# Designing a nanobody against a bacterial DUF3768 protein

A tyrosine on one helix is the landmark of this site on a bacterial DUF3768 domain-containing protein, offering a nanobody both a ring to lean on and a hydrogen-bonding partner. All structures and binding effects here are computed predictions, not measurements.

Target sequence: MQRIRIIRELNDQLRQYGIGGKVYITSGIQALEEWLGRAIITTVREFDQFDQSNDPYGEHDMGAVDVAGTKAMWKIDYYDPSITYASDDPADPQKTVRVLTIMLADEY

Starting nanobody: EVQLVESGGRLVRTGGSLRLSCAASGFTFGIIAMGWFRQAPGKEREVVAAILLRSGKPTHASFVKGRFTISRDNAKNTVYLQMNSLKPEDTAVYYCAAFVDSELNLANQFEYWGQGTQVTVSS

Numbering runs sequentially along each chain, with no antibody scheme. The tyrosine, target Y17, is surrounded by binder L52, K57, P58 and T59 from CDR2 and F99 from CDR3. Each mutant is built on and compared with the parent sequence, the best design so far.

1. Is A50V/P58M/T59Y predicted to bind less well than the parent sequence? Result: Yes, far less well. In the parent, binder P58 hydrogen-bonds to target Y17 and binder T59 to target Q13. The mutant has no reliable pose, perhaps because three larger side chains crowd the tyrosine.

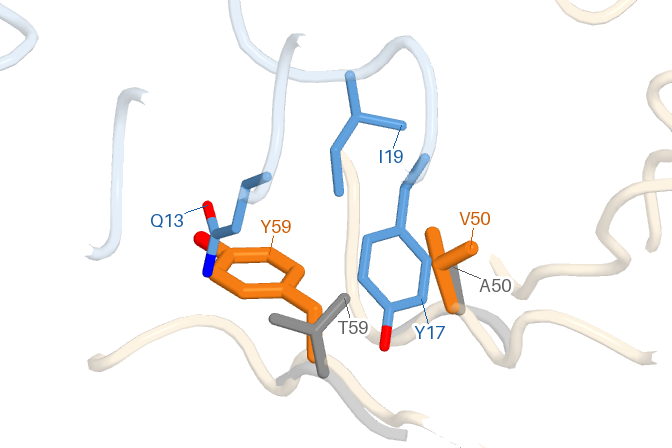
Binder T59Y and A50V near target Q13, Y17 and I19, with old side chains gray, new ones orange and target residues blue. In every panel, a dashed line is a polar contact in that particular model; some don't hold up in repeat predictions, and the text doesn't count them.

2. Does I32D/R54F/K57I/E103W gain or lose affinity? Result: It loses a great deal of predicted affinity. Binder I32 rests against target R45, and binder R54 makes a salt bridge with target E46 that phenylalanine cannot replace. No dependable complex emerges to show which swap matters.

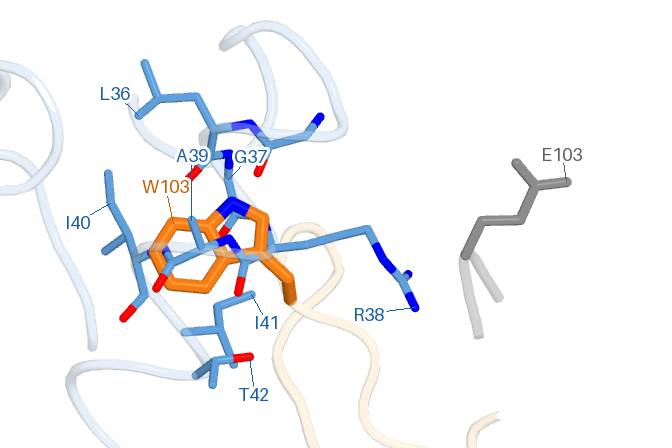
Binder E103W beside the target stretch from W35 to T42.

3. With I32V/K57T/S102Y/N108S, is binding tightened or loosened? Result: Greatly loosened, by the look of the prediction. Binder I32 lies against target R45, and binder N108 against target G18 and V23. Shortening both may weaken the fit, though the mutant's placement is too uncertain to tell.

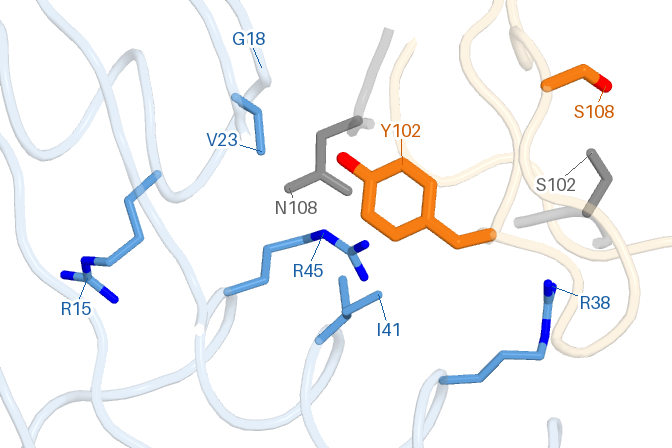
Binder S102Y and N108S with target G18, V23, R38 and R45.

4. Does I51L/F99Y/E103R bind less well than the parent sequence? Result: No, about as well in the model. Binder Y99 covers target Y17 and G18 as phenylalanine does. E103R removes a negative charge near target E34, but binder T59 stops leaning on target Q13, so the effects may cancel. The parent stays.

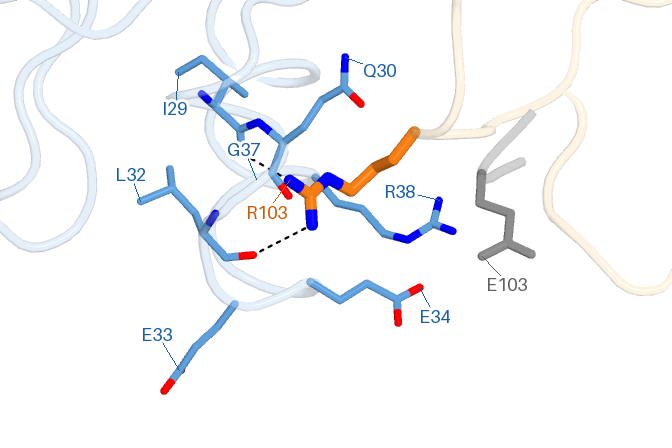
Binder E103R near target E33, E34 and R38.

5. Does P58T/F99L/S102D/L104E gain or lose affinity? Result: It loses predicted affinity. Binder L99 still meets target Y17 but no longer G18, and binder positions 58 and 59 lose their hydrogen bonds to target Y17 and Q13. Added packing against target Y17, I19 and I25 apparently fails to compensate.

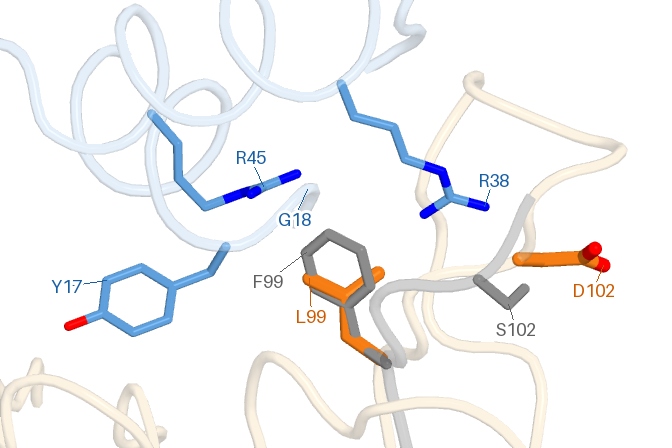
Binder F99L and S102D with target Y17, G18, R38 and R45.

6. With T59Y/F99K/A107I, is binding tightened or loosened? Result: Sharply loosened, in the prediction. No trustworthy pose remains. Tyrosine may be too large to keep binder T59's bond to target Q13, and lysine puts a positive charge where a ring covered target Y17 and G18.

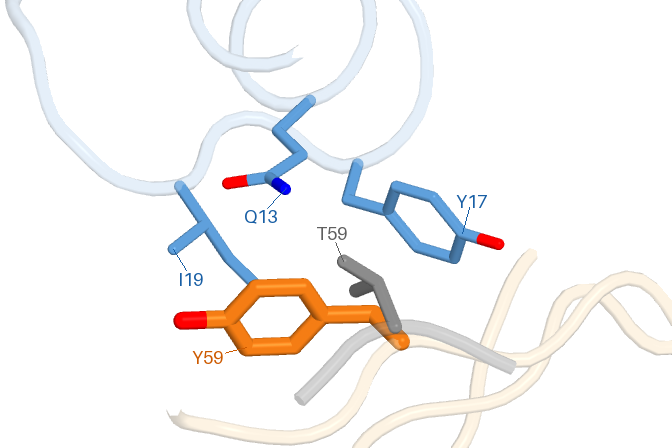
Binder T59Y beside target Q13, Y17 and I19.

7. Does F29G/S102D/L104E bind less well than the parent sequence? Result: No, it is predicted to bind better, and becomes the parent. None of the new residues touches the target steadily, so the effect looks indirect. Binder Q109 gains a hydrogen bond to the backbone of target G18, and binder A50 and L106 settle against target Y17 and I25 respectively, while binder N108 leaves target V23.

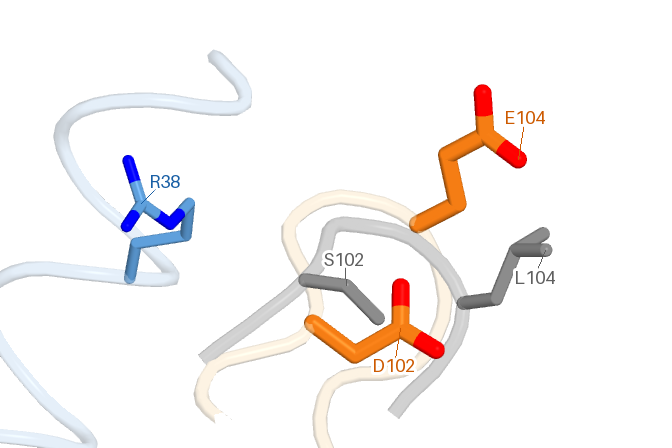
Binder L104E and S102D with target R38.

8. Does I51E/T59S/E103D/Q109G gain or lose affinity? Result: Its computed affinity drops steeply. In the parent, binder Q109 hydrogen-bonds to the target backbone at G18, G21 and V23, and binder E103 pairs with target R38. Glycine has no side chain for those backbone bonds, one possible reason that no convincing complex forms.

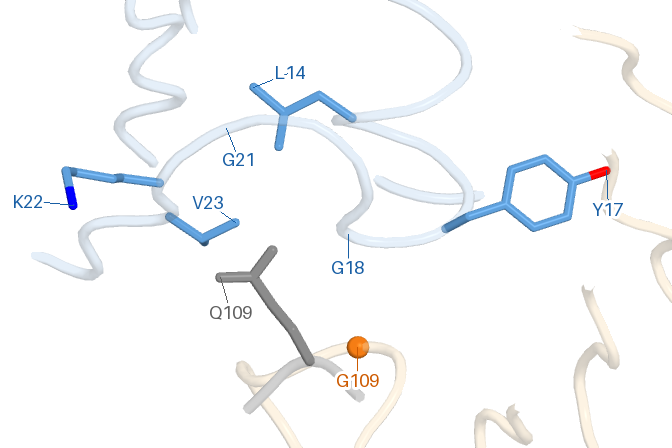
Binder Q109G beside target G18, G21, K22 and V23.

9. With A50M/K57H/D101F/F110V, is binding tightened or loosened? Result: Much loosened, going by the model. Binder F101 lies against target R38 and I41 but gives up aspartate's salt bridge to that arginine. Binder V110 loses the ring's contacts with target G18 and I19. The nanobody shifts, and CDR2 sheds hydrogen bonds to target Y17 and Q13.

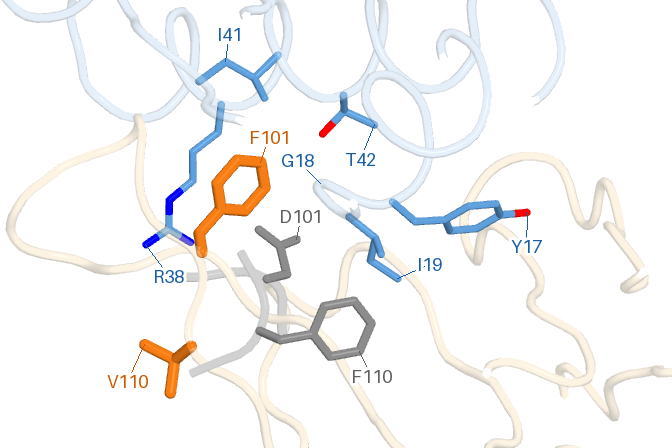
Binder D101F and F110V with target G18, I19, R38 and I41.

10. Is G30S/P58T/Q109E expected to bind less well than the parent sequence? Result: Yes, by a wide margin. Glutamate matches the shape of binder Q109 but cannot donate hydrogen bonds to the target's backbone carbonyls. That is a plausible cause, although three swaps come together and the pose is unresolved.

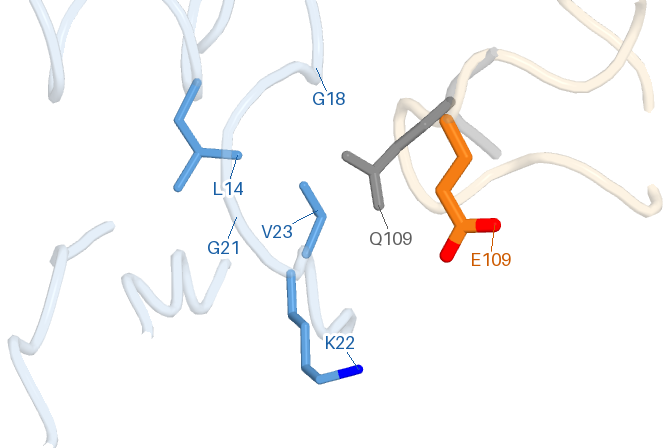
Binder Q109E near target G18, G21 and V23.

11. Does I32D/K57H/L106W/F110H gain or lose affinity? Result: It loses heavily in the prediction. Binder W106 keeps leucine's contacts and adds target I29 and E34, but binder H110 lets go of target G18 and I19, and binder D32 only grazes target R45. The pose moves and CDR2's hydrogen bonds rearrange, suggesting that a broader contact in one spot cannot offset disruption elsewhere.

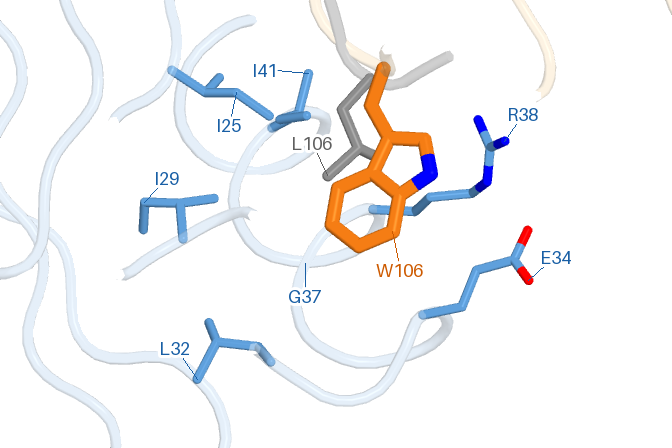
Binder L106W among target I25, I29, E34, R38 and I41.

12. With I32Q/A50F/I51M/Q109W, is binding tightened or loosened? Result: Severely loosened, as computed. The mutant cannot be placed with any certainty. Tryptophan probably cannot reproduce binder Q109's bonds to the target backbone, and phenylalanine may not fit where binder A50 already meets target Y17.

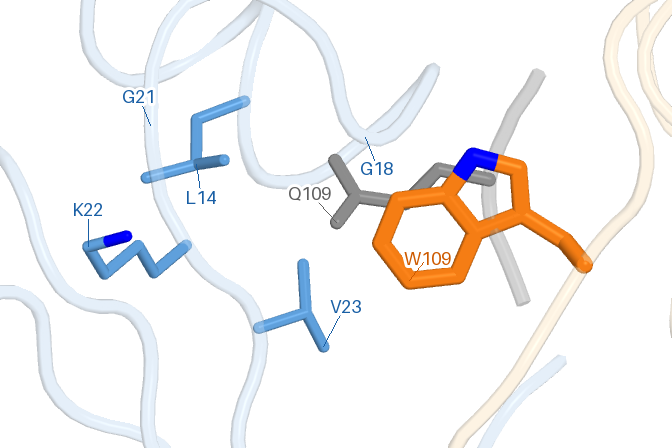
Binder Q109W with target L14, G18, G21 and V23.

13. Does G29S/A107I/Q109G bind less well than the parent sequence? Result: Yes, modelled binding is far weaker. Binder I107 adds target I25 to alanine's contact with target V23, but binder G109 loses glutamine's hydrogen bonds and merely brushes target G18. Binder E103 also loses its salt bridge to target R38. The missing polar contacts likely outweigh the new packing.

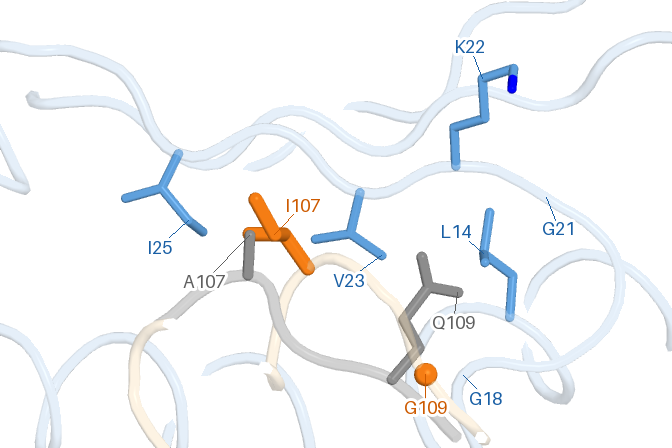
Binder Q109G and A107I near target G18, G21, V23 and I25.

14. Does P58T/F99E/D101E/A107Y gain or lose affinity? Result: It gains predicted affinity and becomes the parent. Where binder A107 touches only target V23, tyrosine also reaches target I41 and R45 and hydrogen-bonds to the target backbone at L14, R15, Y17 and G18. Binder E99 trades ring packing for a salt bridge with target R45, while binder E101 and T58 preserve the bonds to target R38 and Y17. Both the tyrosine and the new charge pair look helpful, but neither is tested alone.

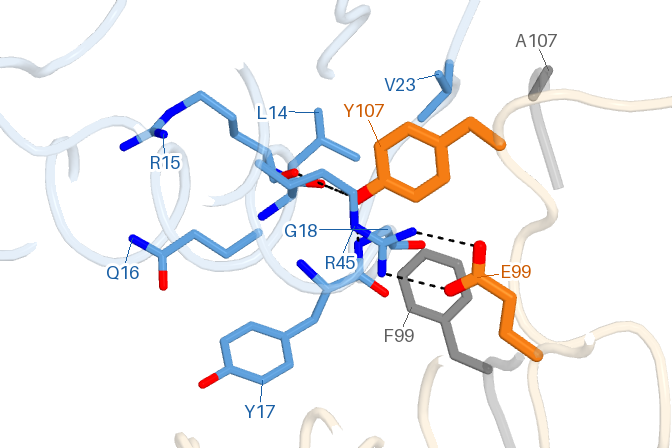
Binder A107Y and F99E with target L14, R15, Y17, G18 and R45.

15. With G29S/V100A/N108P, is binding tightened or loosened? Result: Tightened, by the look of the model, and this becomes the parent. None of these positions holds the target before or after, and binder R54 and E101 lose their salt bridges, so the contacts do not explain the gain. Proline might stiffen the loop between binder Y107 and Q109.

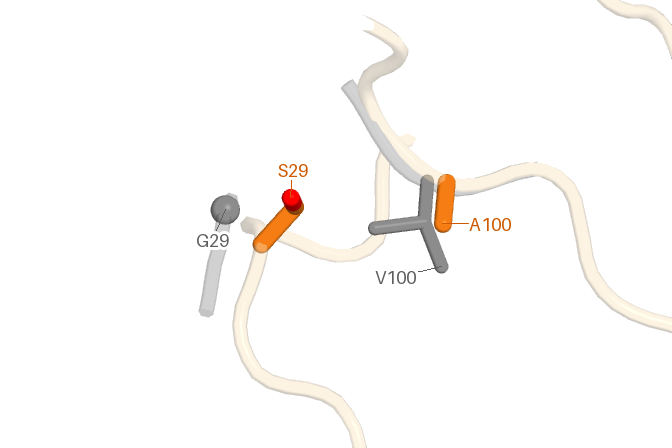
Binder G29S and V100A, with no target residue near enough to draw.

16. Is I32L/L106V/Y107R predicted to bind less well than the parent sequence? Result: Yes, much less well. The shorter binder V106 loses target I25 and G37. Binder R107 bonds to the target backbone at V23 instead of L14, R15 and G18, and its charge may sit poorly near target R45. The pose changes, and binder Q109 loses its bonds to target G18 and G21.

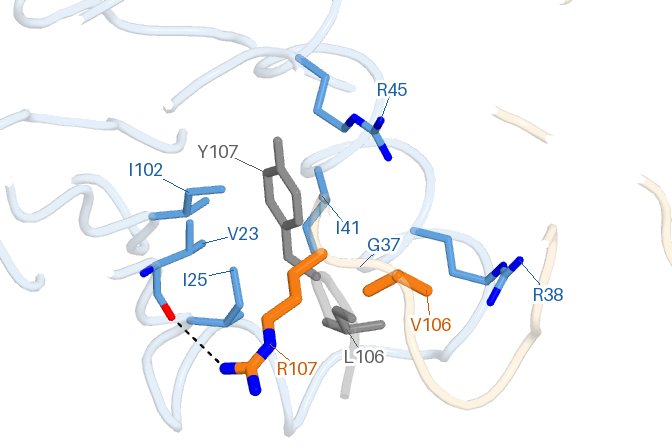
Binder Y107R and L106V with target V23, I25, R38, I41 and R45.

The best design is mutant 15, predicted to bind far better than the start. It accumulates the swaps of mutants 7, 14 and 15, which amount to F29S/P58T/F99E/V100A/D101E/S102D/L104E/A107Y/N108P.

Final sequence: EVQLVESGGRLVRTGGSLRLSCAASGFTSGIIAMGWFRQAPGKEREVVAAILLRSGKTTHASFVKGRFTISRDNAKNTVYLQMNSLKPEDTAVYYCAAEAEDEENLYPQFEYWGQGTQVTVSS

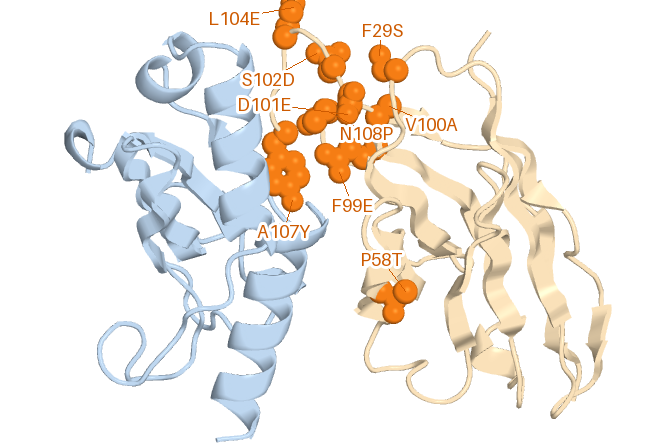
The final complex, with the target pale blue, the binder pale orange and side chains that differ from the start as orange spheres.

For this target, the predictions favor CDR3 side chains that hydrogen-bond to its exposed backbone: a tyrosine at binder 107 for target L14, R15 and G18, and a glutamine at binder 109 for target G18, G21 and V23. Around them they favor hydrophobic support, with binder L106 against target I25 and I41, and binder F110, F37 and V47 against target I19. An acid at binder 99 suits target R45. In CDR2, binder L52 rests on target Y17, while the compact T58 and T59 hydrogen-bond to target Y17 and Q13.

The predictions disfavor replacing binder Q109 or F110, resizing L106, putting arginine at 107, or adding bulk at 50 and 59. Each of those swaps comes with others, so these are warnings drawn from combinations, and the one about Q109 recurs most often.